Fitting a nanobody to a Bacillus JAB domain protein

The site on this JAB domain-containing protein from Bacillus poses a problem of mixed chemistry. A helix sets oily side chains among charged ones, next to strand residues and a loop of prolines and polar groups. A binder has to cover the oily surface without leaving polar groups stranded from water. All structures and binding effects here are computed, and none has been measured.

Target sequence: MNEMFLTMNLNVHTEMIQAGLRNLPNEICGFLSGRNNSITTWTEMKNISSNHNTFFIHKETVEEALISIEKMSEEVIALAHSHPKTNPRPSYLDLRNHPNPTVKMVIVSFKYKNPILKCYDINKLTYKEISIFVNK

Starting nanobody: EVQLAESGGGLVEPGGSLRLSCAASGRTIRNYNLGWGRQAPGKQRELVATISVDGITNYVDSVKGRFTISRDNAKNTVYLQMNSLKPEDTAVYYCNAKLTFISDDGGNSWGQGTQVTVSS

Folding the sequences together gives this model.
Amino acid sequence: MNEMFLTMNLNVHTEMIQAGLRNLPNEICGFLSGRNNSITTWTEMKNISSNHNTFFIHKETVEEALISIEKMSEEVIALAHSHPKTNPRPSYLDLRNHPNPTVKMVIVSFKYKNPILKCYDINKLTYKEISIFVNK
Amino acid sequence: EVQLAESGGGLVEPGGSLRLSCAASGRTIRNYNLGWGRQAPGKQRELVATISVDGITNYVDSVKGRFTISRDNAKNTVYLQMNSLKPEDTAVYYCNAKLTFISDDGGNSWGQGTQVTVSS
């Protein structure tokens, strides 16, 4: 069986959800990192800009996050962002702006009372859902 | 910030070969698109070969089929194999790294360069 899946520690899931809730109605963004498809760390990236057509992260913010992840001897597994009002599916702009094809996209939606988290493998303007399981 | 150090340049006869190496430090290259540029005397620097984070390569027409770029993330190194060298390949060659999570030019880093001279 060659189907890929990811796991995420419960504390990471909790941290990401809390960050998303604190920042509503604004989007959050950050890195999910770990080893061997096991996500063990959420690194929130603040100082982001968004407008109708783009989503910007300042160079210094990205570099600081990557330094932190490297110090933990981890790798970036996914770039995560939130959808405050919409379902957890990639928009056209999400797909177009995905900056690194070797990392997954994670979207957490706050459209409904219980947040919904989905993970995707991105190939240019197409995507495929990847299973992601939270370890309790 | 990633620091880049080139090596492997030198004097070679037309038709000869050289292999350039670029050692990166300060950061891993895993999340960088990498490249080699060159600057001949009196000309502007031009990017001649690139390799993306997922291994997709691109070359300018003048070096296609003669130059091969490769990356070794485990050794934190990028290479340029240059075959069938011509006098017009004479230049200082610079290693380039572009951080992929940044959408502007602020992520570009260049090394100090290594001289390649092709002459008889």
């Amino acid at each position: 069986m060659n189907e890929m899946f990811l796991t995420m520690n419960l504390n990471v899931h909790t941290e990401m959800i809390q960050a998303g809730l604190r920042n509503l109605p604004n989007e959050i963004c950050g890195f999910l990192s770990g080893r061997n498809n096991s996500i063990t760390t959420w690194t929130e990236m603040k100082n982001i800009s968004s407008n109708h057509n783009t989503f910007f992260i300042h160079k210094e913010t990205v570099e600081e996050a990557l330094i932190s992840i490297e110090k933990m001897s981890e790798e970036v597994i996914a770039l995560a962002h939130s959808h405050p009002k919409t379902n957890p599916r990639p928009s056209y702009l999400d797909l177009r702006n995905h900056p690194n094809p070797t990392v997954k996209m994670v979207i957490v939606s706050f459209k409904y009372k219980n947040p919904i988290l989905k993970c995707y493998d991105i190939n240019k303007l197409t995507y495929k859902e990847i299973s992601i399981f939270v370890n309790k | 910030e990633v620091q880049l150090a080139e090596s492997g340049g030198g004097l070679v006869e037309p038709g000869g070969s050289l292999r350039l190496s670029c050692a990166a430090s300060g950061r891993t290259i895993r999340n960088y698109n990498l490249g080699w540029g060159r600057q001949a005397p009196g000309k502007q620097r031009e990017l001649v070969a690139t390799i993306s984070v997922d291994g997709i390569t691109n070359y300018v027409d003048s070096v296609k089929g003669r130059f091969t770029i490769s990356r070794d993330n485990a050794k934190n190194t990028v290479y340029l194999q240059m075959n069938s060298l011509k006098p017009e390949d004479t230049a200082v060659y610079y290693c380039n790294a572009k951080l992929t999570f940044i959408s502007d030019d602020g992520g570009n880093s260049w090394g100090q360069g290594t001289q390649v001279t092709v002459s008889s």

Numbering runs sequentially along each chain, with no antibody scheme. At the start, the nanobody's CDR1 loop reaches target I67, E70, E75 and N100, and CDR2 rests on target P101 and T102. CDR3 spans helix and loop, with binder F101 among hydrophobic residues. Every mutation is in the binder, and each round is compared with the working design, the best so far.

What does G107N do in CDR3? It is predicted to be tolerated, with no clear gain, and the working design stays. Glycine only grazes target K59, whereas asparagine packs against it. Binder G106 loses its backbone hydrogen bond to that lysine, so one contact may simply offset another.

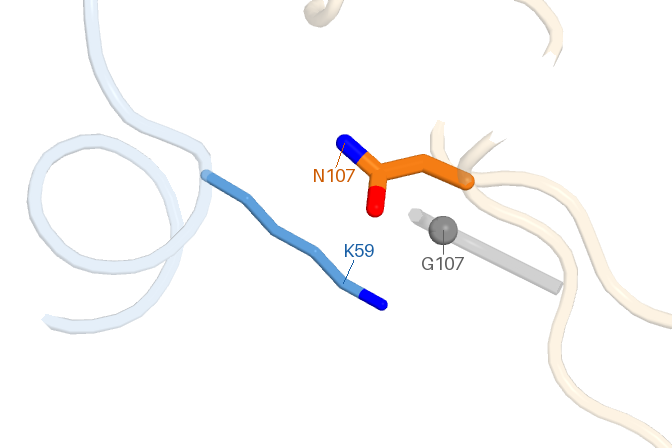
G107N beside target K59, with the old side chain in gray, the new in orange and target residues in blue. These views use one predicted model apiece and draw its polar contacts as dashes; a bond that most other predictions lack is treated as absent in the text.

How do V53T in CDR2 and S103P in CDR3 fare together? Predicted binding is far weaker, and no reliable bound arrangement emerges. Binder V53 had rested on target P101 and T102, while S103 skimmed target F56. Threonine adds polarity to a packing contact and proline restricts the backbone, so either could be responsible.

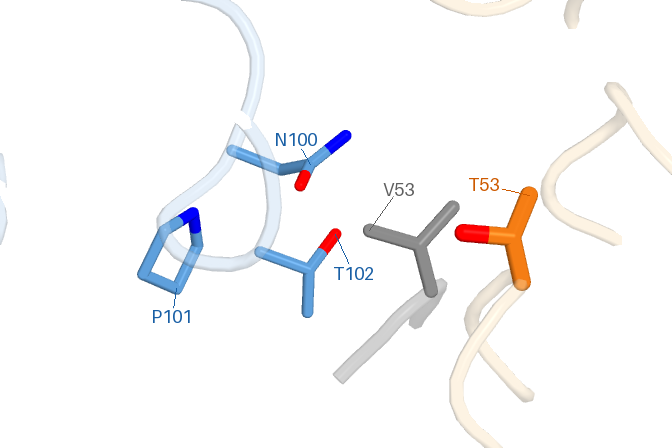
V53T with target N100, P101 and T102.

What follows from R27Y in CDR1 with G106S in CDR3? The pair is predicted to be advantageous and enters the working design. Arginine packed on target I67, and tyrosine covers both I67 and E63, perhaps because a flat ring lies well along this helix. Serine keeps the backbone bond to target K59. Binder E1 also gains a backbone hydrogen bond to target E63, and binder L99 reaches target V62. Neither mutation can take sole credit.

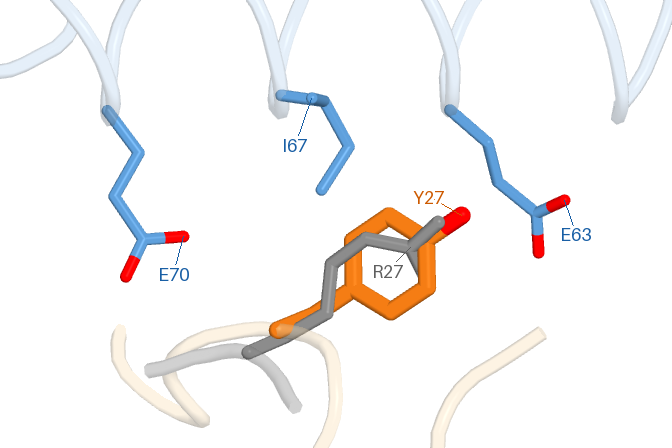
R27Y with target E63, I67 and E70.

What happens with F101M in CDR3? The variant is much less likely to bind, by the model, which cannot place it with confidence. Phenylalanine had packed against target F31, V62, L66 and P99. Methionine is also hydrophobic, so the loss suggests that this patch needs the ring's breadth and rigidity.

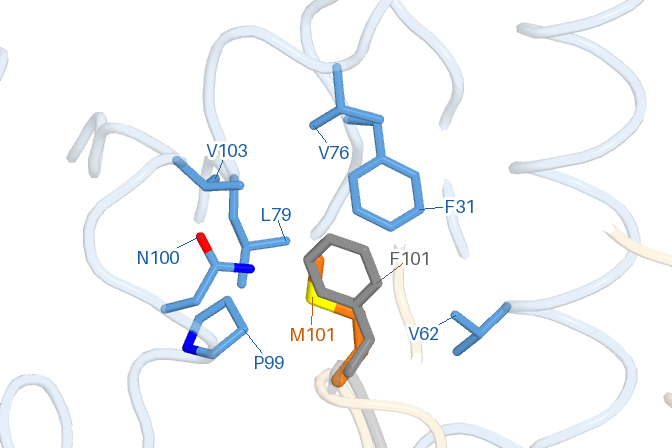
F101M among target F31, V62, V76, P99 and V103.

What about Y27W in CDR1 with I102L in CDR3? This is a far poorer predicted binder. Tryptophan makes no lasting contact where tyrosine covered target E63 and I67. Leucine keeps target K59 but loses V62, and binder L99 leaves target L66. Both swaps preserve chemical class, which points to shape, though their effects cannot be separated.

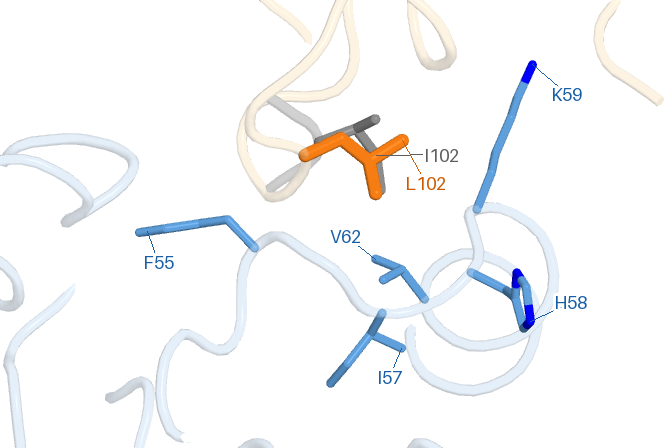
I102L with target F55, I57, K59 and V62.

How does CDR1 take T28I? The mutation is predicted to be very damaging. Threonine hardly touches target E70, and isoleucine packs on it. Binder R30 gains a salt bridge to E70, but binder E1 and Y27 lose target E63, and binder L99 loses target L66. A larger, oily group beside the glutamate may shift how the loop sits.

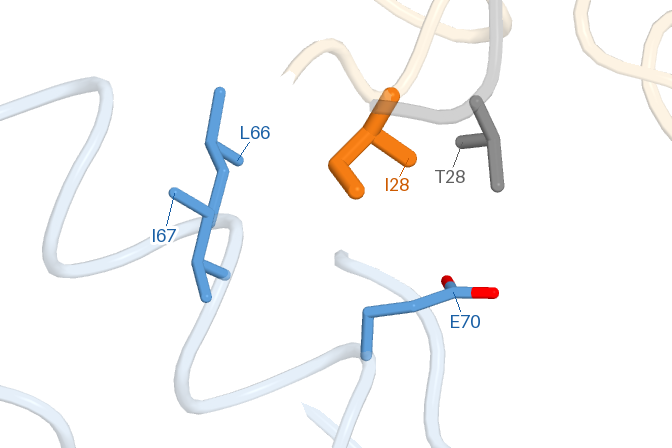
T28I with target L66, I67 and E70.

What is the effect of G26V, also in CDR1? Predicted binding falls sharply. Glycine brushes target I67 and E70, while valine has no consistent partner. Binder Y27 trades target E63 for E70, and binder L99 loses target V62. Glycine permits backbone angles that valine resists, and these may help position the tyrosine.

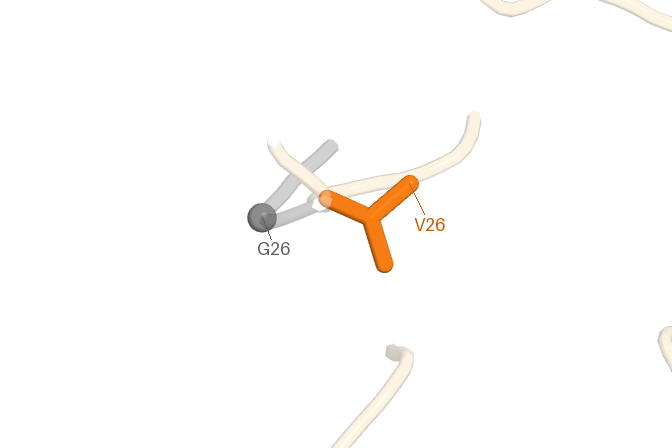
G26V, with no target residue near enough to be drawn.

What does T28S do? Predicted binding is about the same, and the working design keeps threonine. Both residues touch target E70 only lightly. Set beside isoleucine, this suggests that a small hydroxyl-bearing side chain suits the position and that the methyl group matters little.

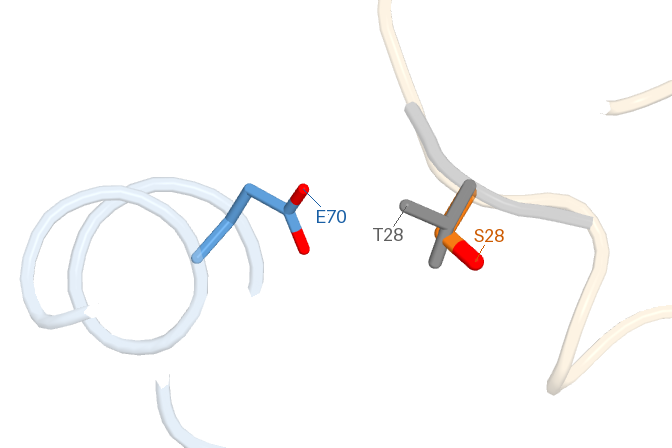
T28S beside target E70.

How does T100R fare in CDR3? It makes a much poorer predicted binder. Threonine packs on target N100 and hydrogen-bonds to it. Arginine keeps the packing but bonds to target T102 instead, while binder V53 and D54 lose their packing on target P101 and V53 also leaves T102. The long side chain may crowd CDR2 off the target loop.

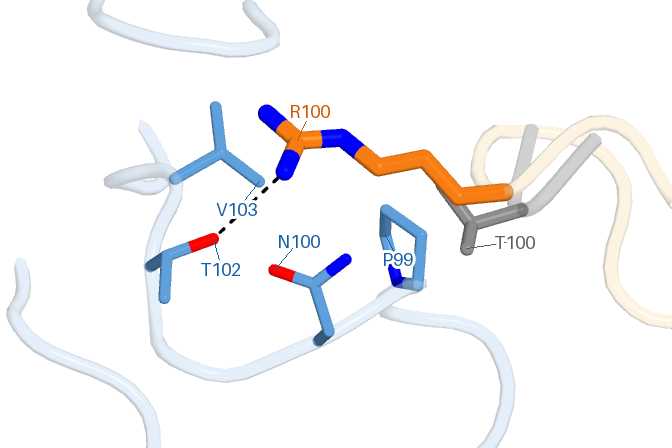
T100R with target P99, N100, T102 and V103.

What comes of N31S in CDR1 with S106G in CDR3? By the model, binding becomes far less likely. Serine is shorter than asparagine and loses the hydrogen bond to target N100. Glycine loses the backbone bond to target K59, and binder L99 leaves target L66. Glycine did make that bond in the starting design, so the bond does not strictly require serine, and the blame remains unassigned.

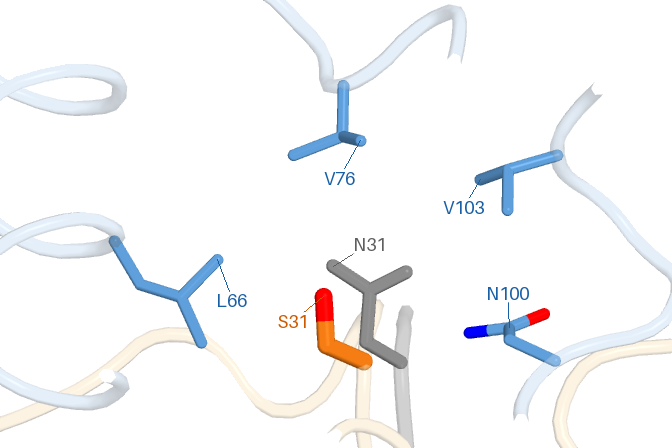
N31S with target L66, V76, N100 and V103.

What do T28W in CDR1 and T100P in CDR3 do together? They are predicted to be severely damaging. Tryptophan spreads over target I67 and E70, where threonine made little contact. Proline packs on target P99 but gives up the hydrogen bond to target N100, having neither a hydroxyl nor a backbone NH. The salt bridge from binder R30 moves from target E75 to E70, suggesting that CDR1 has shifted.

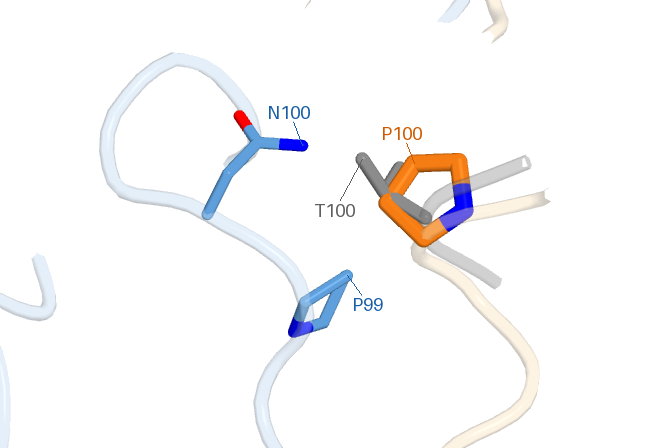
T100P with target P99 and N100.

What happens with L99I in CDR3? Predicted binding is much weaker. Isoleucine retains leucine's packing on target V62 and L66 and adds E63. Target K59 loses its bond to the backbone of binder S106 and bonds to binder N108 and S109 instead. Branching next to the backbone may reshape CDR3.

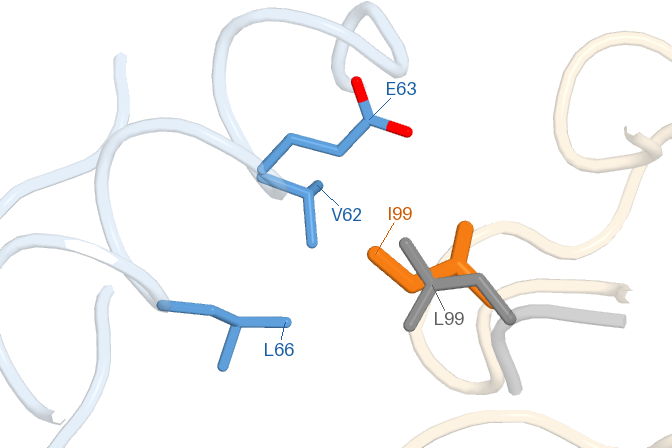
L99I with target V62, E63 and L66.

How do Y27H in CDR1 and S106Y in CDR3 fare? The result is a poorer predicted binder. Histidine still packs on target E63 and I67, but tyrosine at 106 loses the backbone bond to target K59. Binder E1 also loses target E63, and binder L99 loses target L66. The smaller ring at 27, the added bulk at 106, or both may be at fault.

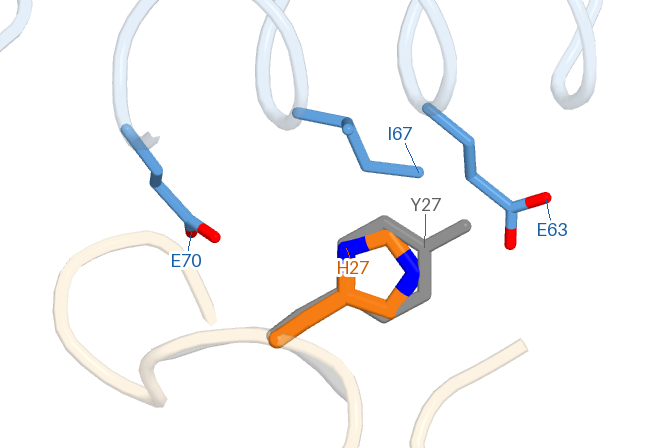
Y27H with target E63, I67 and E70.

What does N31G do in CDR1? It is predicted to be highly damaging, leaving no dependable model of the complex. Glycine removes the amide side chain of a residue that hydrogen-bonded to target N100, and it may also loosen the loop. Made alone, this mutation shows that position 31 matters in the predictions.

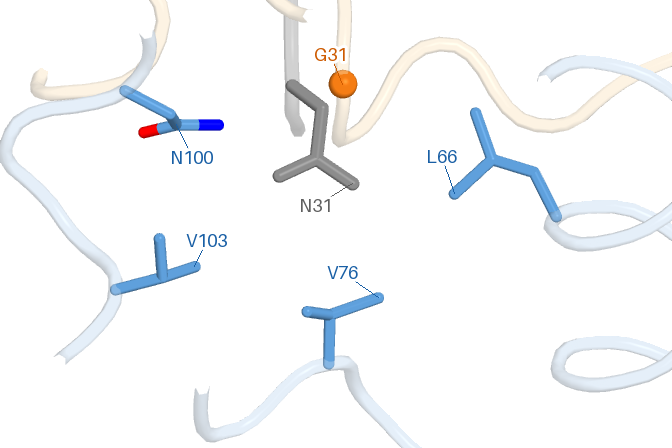
N31G with target L66, V76, N100 and V103.

What is the effect of L99N in CDR3? Predicted binding is stronger, and the mutation joins the working design. Asparagine only brushes target V62 and L66, where leucine packed. Binder Y27 now reaches L66, and binder V53 trades target P101 for N100. The contacts do not fully explain the gain. Asparagine, like leucine and unlike isoleucine, has no branch next to the backbone, and its smaller size may let neighbours settle.

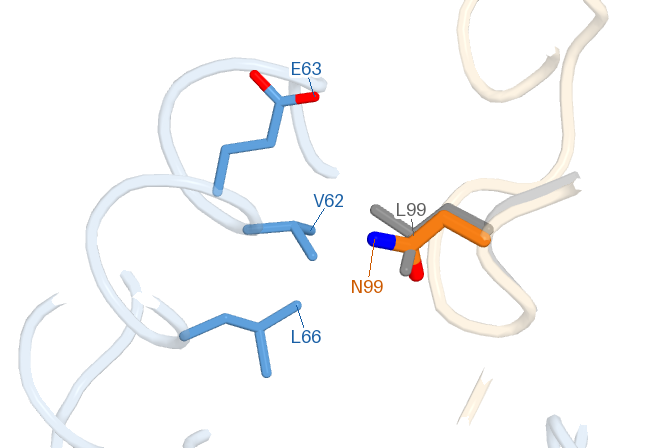
L99N with target V62, E63 and L66.

How does CDR3 take S103Y? It is predicted to be tolerated without a clear benefit, so serine stays. Serine has no stable partner, while tyrosine packs on target N97 and hydrogen-bonds to its backbone. These contacts apparently add little, perhaps because they lie at the rim of the site.

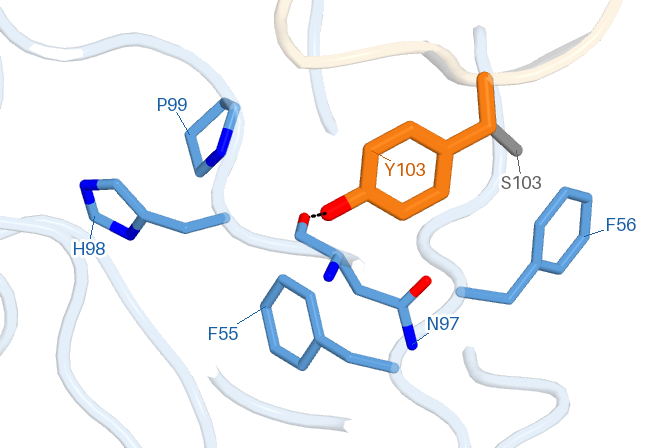
S103Y with target F56, N97, H98 and P99.

What follows from N31I in CDR1 with S103E in CDR3? The pair is far less likely to bind, by the model. Binder N31 by now only grazes target V76, N100, T102 and V103, and isoleucine grazes L66 and N100. Glutamate just reaches target N97, where serine had no regular contact. Binder Y27 loses target E63, binder F101 loses target V62, and binder E1 sits near the like-charged E63. Either mutation could cause this shift.

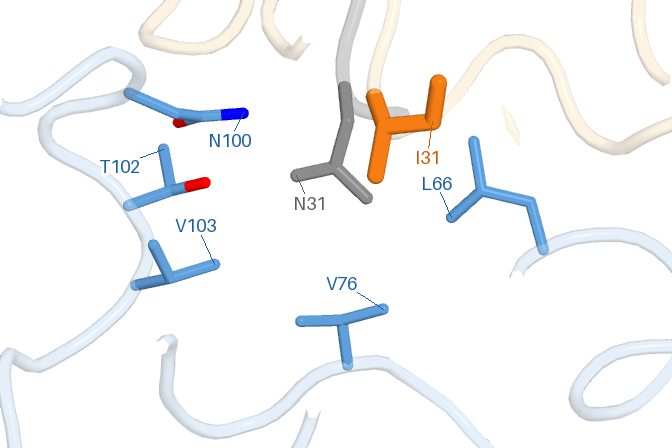
N31I with target L66, V76, N100, T102 and V103.

What about I102L with S103T, both in CDR3? Predicted binding drops steeply. Leucine packs on target K59 and V62 as isoleucine does, and threonine adds only a glancing touch on target F56. Binder F101, however, loses target V62, so the pair may displace the ring. Both variants containing I102L do badly, but neither isolates it.

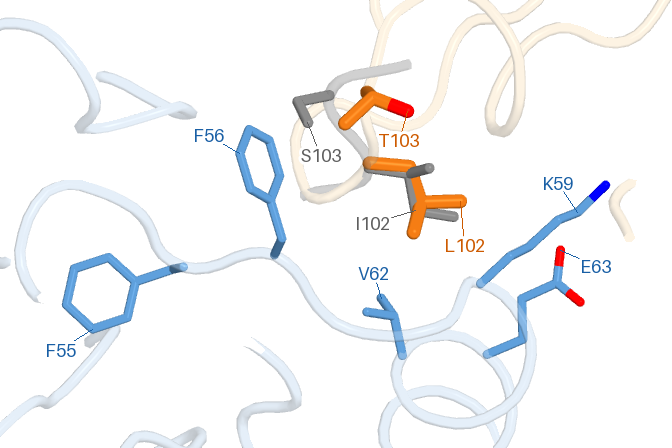
I102L and S103T with target F55, F56, K59, V62 and E63.

The best design overall carries R27Y, L99N and G106S. It is a far better predicted binder than the start, and its modelled interface is moderately confident.

Final nanobody: EVQLAESGGGLVEPGGSLRLSCAASGYTIRNYNLGWGRQAPGKQRELVATISVDGITNYVDSVKGRFTISRDNAKNTVYLQMNSLKPEDTAVYYCNAKNTFISDDSGNSWGQGTQVTVSS

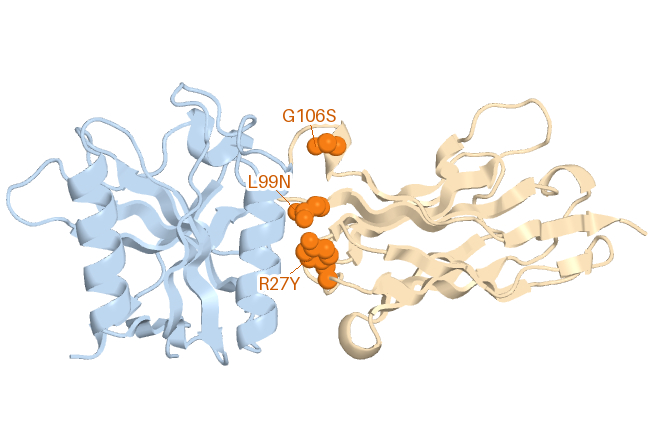
The whole final complex, with the target in pale blue, the binder in pale orange and the side chains that differ from the start as orange spheres.

The predictions favor an interface centred on binder F101, whose aromatic ring meets target F31, V62, L66, V76, P99 and V103. Along the target helix, they favor binder Y27 over E63, L66 and I67, and binder I102 against K59 and V62. Target K59 also takes a backbone hydrogen bond from binder S106 and a salt bridge from framework E1. At the target loop, a compact, polar T100 on the binder bonds to target N100, while binder V53 and D54 supply packing. Binder R30 pairs with target E75.

Around these contacts, the predictions favor glycine at binder position 26, threonine or serine at 28, and asparagine at 31 and 99. They disfavor losing the ring at 101, oily bulk at 28, a long charged side chain at 100, and branching beside the backbone at 26 or 99. Extra contacts at 103 or 107 bring no clear predicted gain, and new packing is best avoided wherever it displaces the contacts already in place.